# A nanobody against the helical surface of FlgN

The surface covered by this nanobody is formed by helices of FlgN, a putative flagellar protein from Heliorestis. It mixes methionine and leucine side chains with glutamines, serines and basic residues. The structures and outcomes described here all come from computation, and none has been measured.

Target sequence: MMKNFEIAPSIASEQGNAREDLFKRLQSVMKMQCQIFKGLSSLAKSKEKALVEANIQEIKKLTEAENMLITQSGQVESLRQKVTEELLLHLGASTEQQQTVSEMLPYLPEPWRPQLLELVEDLQNSIDLLCKQNETNSQLIHQSLEFCQHFHELLRDVGDEEFTYSPHQSPRNAPVESSRRANIFNKKI

Starting nanobody: QVKLQESGGGLVQPGESLTLSCAVSVRILRNASMGWYRQAPGKQREMVASILSDGVTIYLDSVKGRFTVSRDNTKNTVKLQMNSLKPEDTAIYYCNAQRLSGGEFHLYWGQGTQVTVSS

Predicted starting complex, target first:
Amino acid sequence: MMKNFEIAPSIASEQGNAREDLFKRLQSVMKMQCQIFKGLSSLAKSKEKALVEANIQEIKKLTEAENMLITQSGQVESLRQKVTEELLLHLGASTEQQQTVSEMLPYLPEPWRPQLLELVEDLQNSIDLLCKQNETNSQLIHQSLEFCQHFHELLRDVGDEEFTYSPHQSPRNAPVESSRRANIFNKKI
Amino acid sequence: QVKLQESGGGLVQPGESLTLSCAVSVRILRNASMGWYRQAPGKQREMVASILSDGVTIYLDSVKGRFTVSRDNTKNTVKLQMNSLKPEDTAIYYCNAQRLSGGEFHLYWGQGTQVTVSS
């Protein structure tokens, strides 16, 4: 009984193996992207706690780890783009028209499409979580910067013992240009 | 405490092979990924190869087909087989572990091992 035996030309088998290898590489790269985004989300959550507690050493440590993952993310994304482009060429698709995963899906044979969709969903969820956590941290950082700017404004002329005062001007808000004043505030920070 | 110790670096001629090994002092948990990174003088550290907890591997494009990463969870080791070495592969190679456990991300590095491919 012959069961699904294929007698394919050697060249056709090599094209099929190349496509499968490229798809496996794409899957691997996307799994790594998900792991990186989940790691970044975890670091961002730890950073939220450190920001609330004003734990400067922890913030510095977490930022260094984030920078390493961001660099890794760029390297992995570059690989994803190369693998995607090569896979699309092997599938006979235009790389200029398929800029999103959704646009690529019609060119994928079974069973690759549901496998890719699962990875896309995981990746999307990981990115959404990171973006949400980063928005919270950005708000905390912005509030801290506003607080620092407020106190620099209140204390601007104290260290110089010299206040420039114009009794009839609302402070026209001359910018603070003295590096000597900035030195006082830099030491406090 | 998790410690990573690399071995197997050295000086070789172009086209030769080296096997780097990384011993991990504590059992690696299921959700850890392991990898090899390298840093050439004056350059930033870059990922060379990674192996995820489910066995999936990722390679830098310039080393694919020449380098092979593998892990043995029973022996707590990760290996990097480097074939057809080129002068461009000269760098300090670092073993790396990345683990997400209990919502906390952990990042561990080895001290590095020098690989020099003479020109």

Numbering runs sequentially along each chain, without an antibody scheme. Each step alters the nanobody and is compared with the incumbent, the best design so far.

## The flanks at S28 and S42

The first step combines V56I in CDR2 with F105Y in CDR3. V56 rests against target S28, while F105 lies on target G39, L43 and L69 and makes a backbone hydrogen bond to S42. Predicted binding is about the same, and the incumbent stays. Both new residues keep these contacts, so the added methylene and hydroxyl appear to contribute little together.

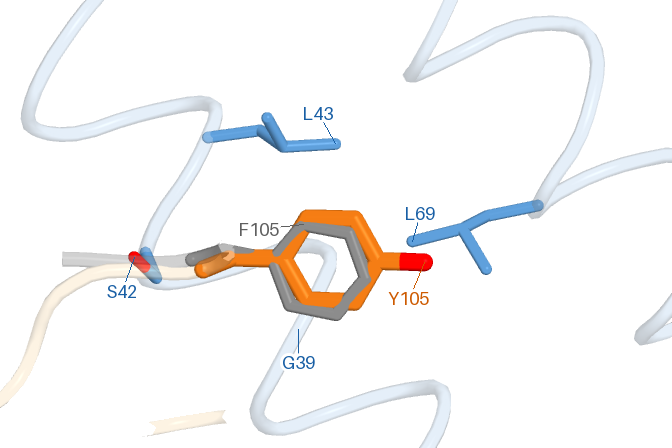
F105Y near target G39, S42, L43 and L69, with the old side chain gray, the new one orange and target residues blue. The close-ups each come from a single predicted structure, whose polar contacts are dashed; the text goes by what most predictions agree on, which may be fewer bonds.

E104N removes the charge from a CDR3 residue that only grazes target S42. The replacement is predicted to be harmless, but brings no gain and is not kept. Asparagine is equally peripheral, suggesting that the charge matters little here.

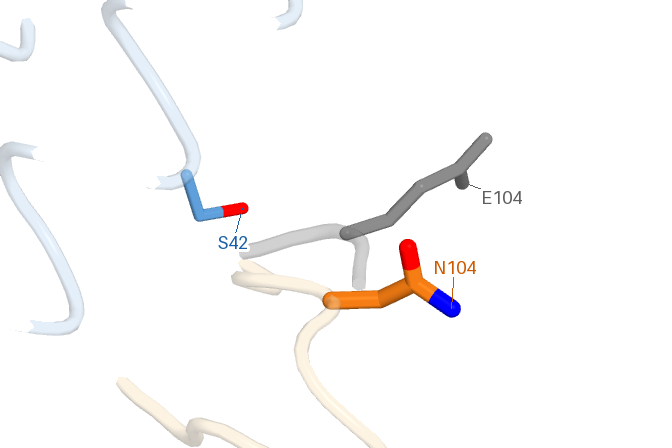
E104N beside target S42.

I58V shortens a CDR2 side chain that contacts target M32 and L79. This design is predicted to bind better and becomes the incumbent. Valine gives up L79 but settles against S28, V29 and M32, and nanobody M47 now reaches M32 too. The smaller branched residue probably lets this face sit more snugly on the helix.

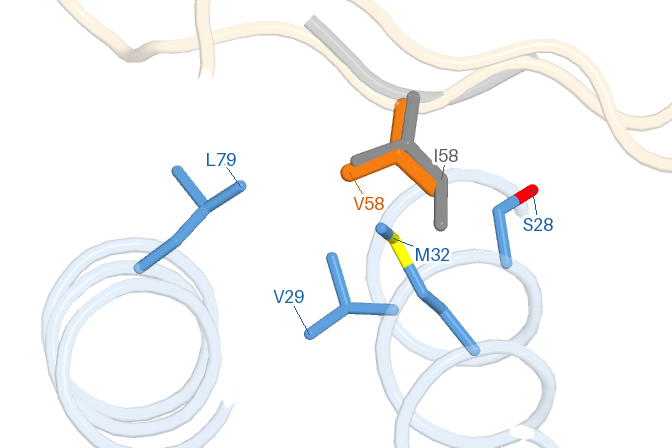
I58V among target S28, V29, M32 and L79.

## The polar contacts and the CDR3 patch

Q98, in CDR3, forms a hydrogen bond with target Q72, and the next step is Q98H. It is predicted to weaken binding and is dropped. Histidine still bonds to Q72, but the nanobody shifts. Its S33 loses a hydrogen bond to target Q35, and its M47 and S50 leave M32. New contacts with target S28, Q75 and L79 apparently do not compensate. The rigid ring may satisfy Q72 only by displacing the rest of the interface.

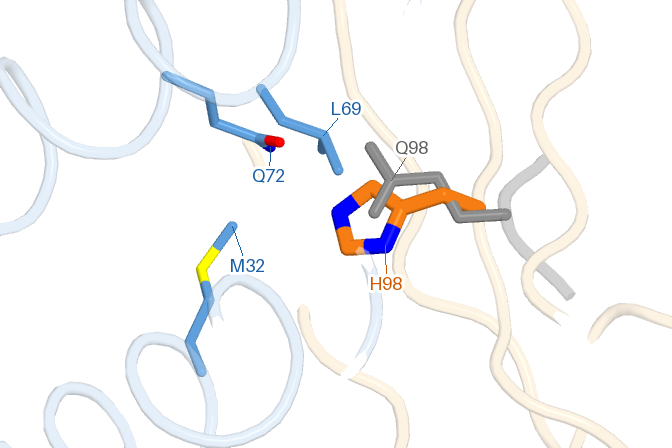
Q98H with target M32, L69 and Q72.

D54L puts leucine in place of a CDR2 aspartate that brushes target K31. The variant is predicted to bind far worse and is discarded. No reliable binding arrangement emerges, which so slight a contact does not explain. Aspartate may support the loop's shape or offer a useful negative charge near the lysine.

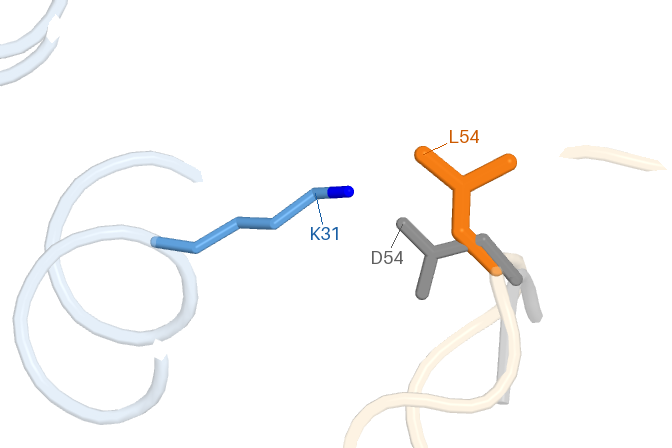
D54L near target K31, with the variant laid onto the earlier design's pose.

F105I and L107A are then made together in CDR3. F105 covers target G39, L43 and L69, and L107 lies against A65 and M68. The pair is predicted to be very harmful, leaving the incumbent in place. The model cannot place this variant with confidence. Both replacements shrink side chains on a largely nonpolar patch, so lost packing is a plausible cause, though their shares cannot be separated.

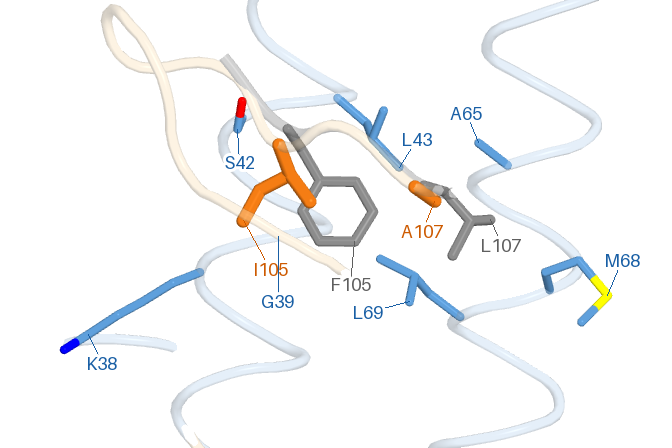
F105I and L107A with target K38, G39, S42, L43, A65, M68 and L69, the variant laid onto the earlier design's pose.

## The face around M32

In CDR1, S33N replaces a serine that hydrogen-bonds to target Q35. The replacement is predicted to be helpful and is carried forward. Asparagine keeps the same partner. Its longer amide might meet the glutamine more comfortably, but the contacts alone do not account for the gain.

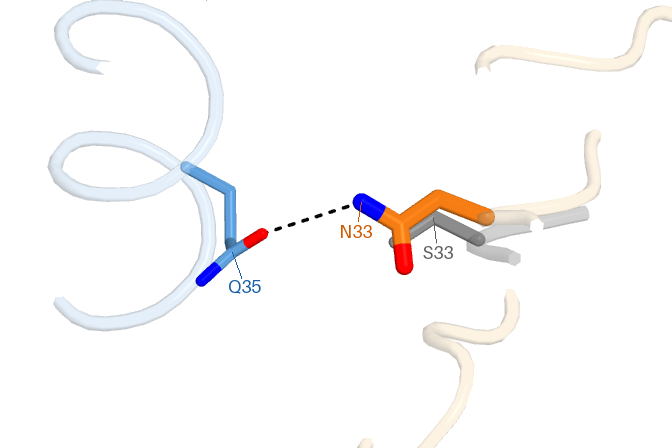
S33N beside target Q35.

V56I is now tested alone, on the valine that lies against target S28. The variant is predicted to bind worse and is set aside. Isoleucine still touches S28, but nanobody M47 loses target V76 and nanobody V58 loses V29. Extra bulk may disturb the neighbouring packing. The neutral first step involved a second replacement and preceded V58 and N33, so context may matter.

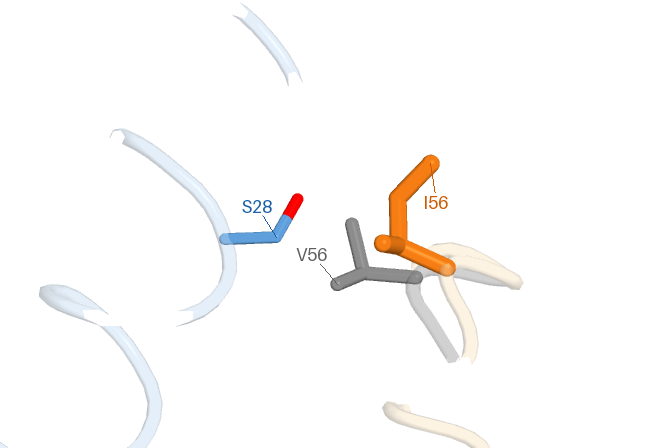
V56I near target S28, with the old binder laid onto the new pose.

V58I restores the original residue where valine contacts target S28, V29 and M32. It is predicted to weaken binding greatly, so V58 remains. Isoleucine retains V29 and M32 but loses S28, and nanobody M47 parts from target V76. Together with the earlier I58V step, this suggests a space better suited to the shorter side chain.

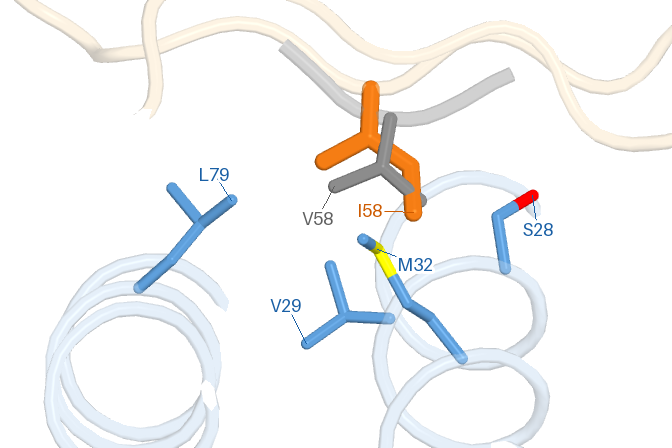
V58I among target S28, V29, M32 and L79.

The next step pairs N33T, at the hydrogen bond to target Q35, with E104I, at the glancing contact with S42. Predicted binding hardly changes, and neither is adopted. Threonine exchanges the hydrogen bond for contact with M32, while isoleucine stays at the margin. Packing may substitute for the polar contact at position 33, although the pairing leaves this uncertain.

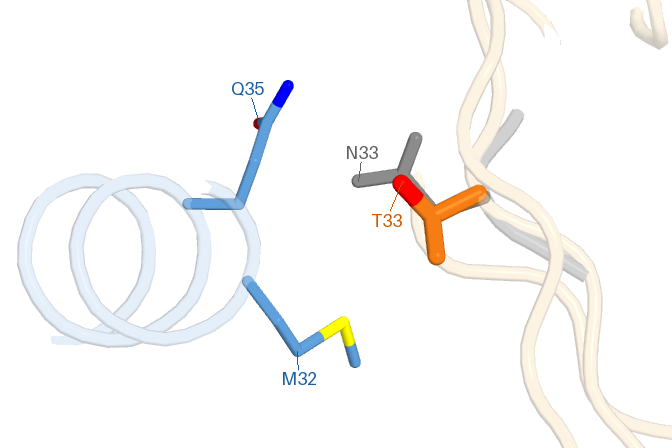
N33T with target M32 and Q35.

Y59F removes the hydroxyl from a CDR2 tyrosine that lightly touches target L79. The replacement is predicted to be harmful and is not retained. Phenylalanine makes the same faint contact, so the interface offers no clear explanation. The hydroxyl may serve the nanobody's own structure.

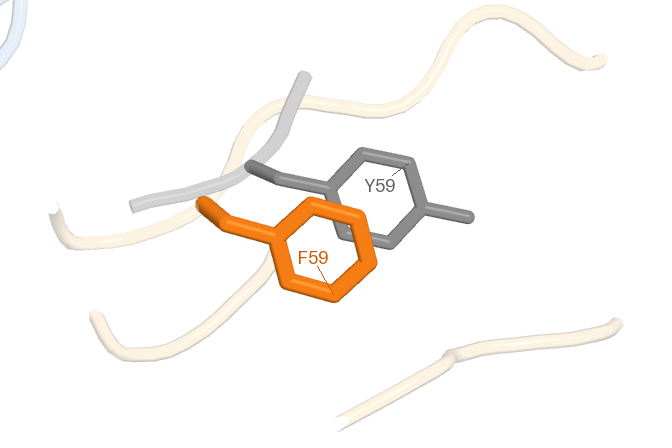
Y59F, with no target residue close enough to be drawn.

## The edges at K31 and S42

V56D changes the valine against target S28, and H106Y changes a CDR3 histidine with no persistent target contact. Together they are predicted to strengthen binding, and both enter the incumbent. D56 keeps touching S28, adds a hydrogen bond to it and forms a salt bridge with K31. Nanobody D54 now also pairs with K31, whereas Y106 still has no steady partner. A carboxylate suits this serine and lysine edge and is the likelier source of the gain, but neither replacement is tested alone.

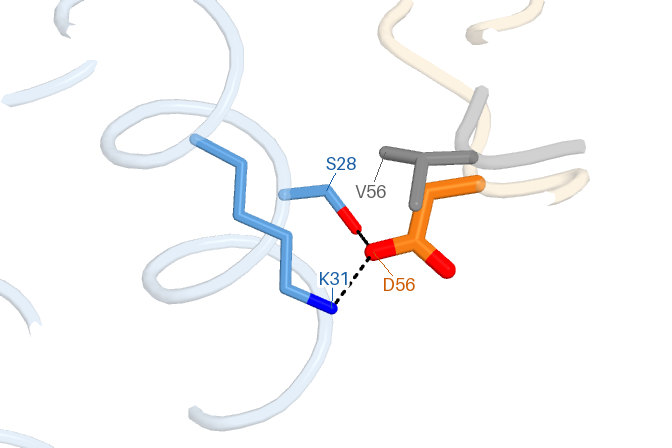
V56D with target S28 and K31.

G103Y and E104Y introduce adjacent rings into CDR3. G103 bonds to target S42 through its backbone, and E104 skims S42 and S46. The pair is predicted to leave binding essentially unchanged, and the incumbent stands. The backbone bond survives and Y104 remains marginal, suggesting that the rings find room but little to grip.

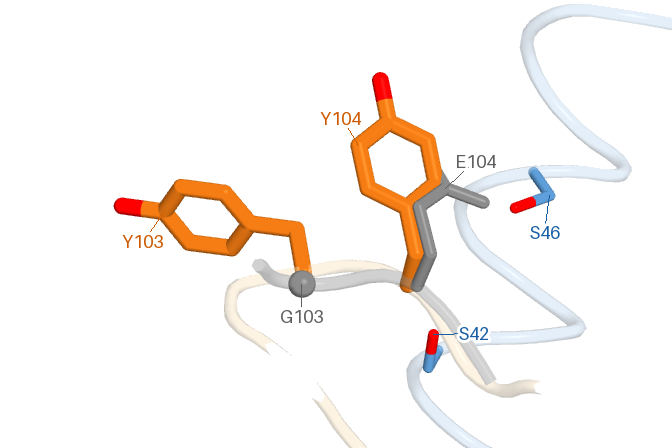
G103Y and E104Y near target S42 and S46.

L52D places a charge in CDR2 where leucine lies against target K31 and M32. It is predicted to be neither helpful nor harmful, so L52 stays. D52 forms a salt bridge with K31, but the contact with M32 goes, and nanobody D56 loses both its hydrogen bond and its packing with S28. The gain and losses seem to cancel.

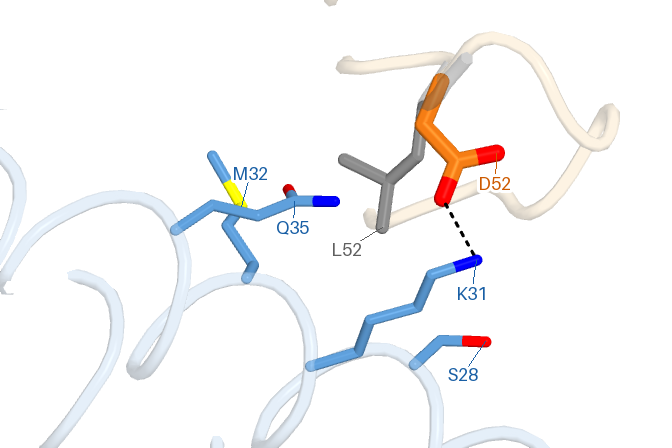
L52D among target S28, K31, M32 and Q35.

D56I replaces the aspartate that engages target S28 and K31, while L100V shortens a CDR3 leucine just within reach of K38 and S42. This design is predicted to bind far worse and is rejected. I56 touches S28 and K31 without the hydrogen bond or salt bridge, and V100 grazes G39 and S42. Nanobody E104 gains a hydrogen bond to target S46, but F105 loses its backbone bond to S42. The lost polar contacts at position 56 probably contribute, though L100V may share the responsibility.

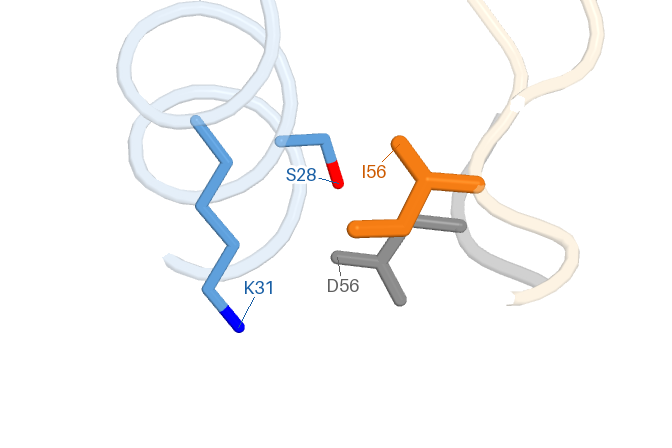
D56I with target S28 and K31.

## The interface as a whole

The best design carries S33N, V56D, I58V and H106Y. It is predicted to bind far better than the starting nanobody, and its interface is modelled with confidence.

Final nanobody: QVKLQESGGGLVQPGESLTLSCAVSVRILRNANMGWYRQAPGKQREMVASILSDGDTVYLDSVKGRFTVSRDNTKNTVKLQMNSLKPEDTAIYYCNAQRLSGGEFYLYWGQGTQVTVSS

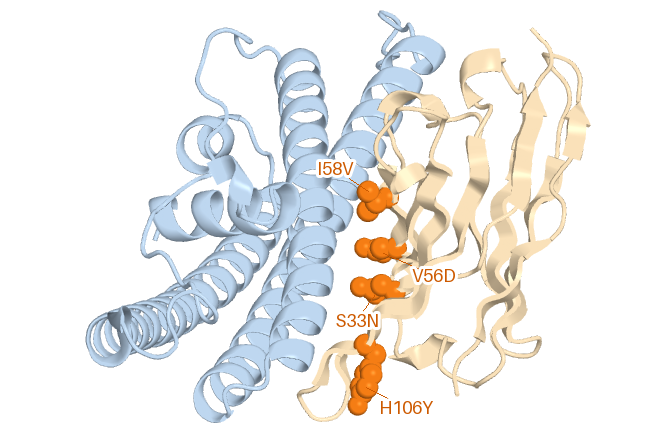
The whole final complex, with the target pale blue, the nanobody pale orange and side chains that differ from the start as orange spheres.

The predictions favor close nonpolar packing around target M32, supplied by nanobody M47, L52 and a compact valine at 58, with S50 alongside. A second patch, spanning target G39, L43, A65, M68 and L69, appears to want large hydrophobic residues: an aromatic at 105 and leucine at 107, supported by framework Y37 and W109.

Polar contacts frame these patches. Aspartates at nanobody 54 and 56 complement target K31, and D61 pairs with R25, although K64 brings a like charge close to that arginine. Nanobody Y37 and Q98 bond to target Q72, and the backbone at 103 and 105 holds S42. Asparagine is favored over serine at 33, though its bond to Q35 is not among the final model's steady contacts. Position 104 appears tolerant, and a further acid at 52 brings no net predicted benefit.

The predictions argue against isoleucine at 56 or 58, leucine at 54, histidine at 98, removing the hydroxyl of Y59, and shrinking 105 and 107 together.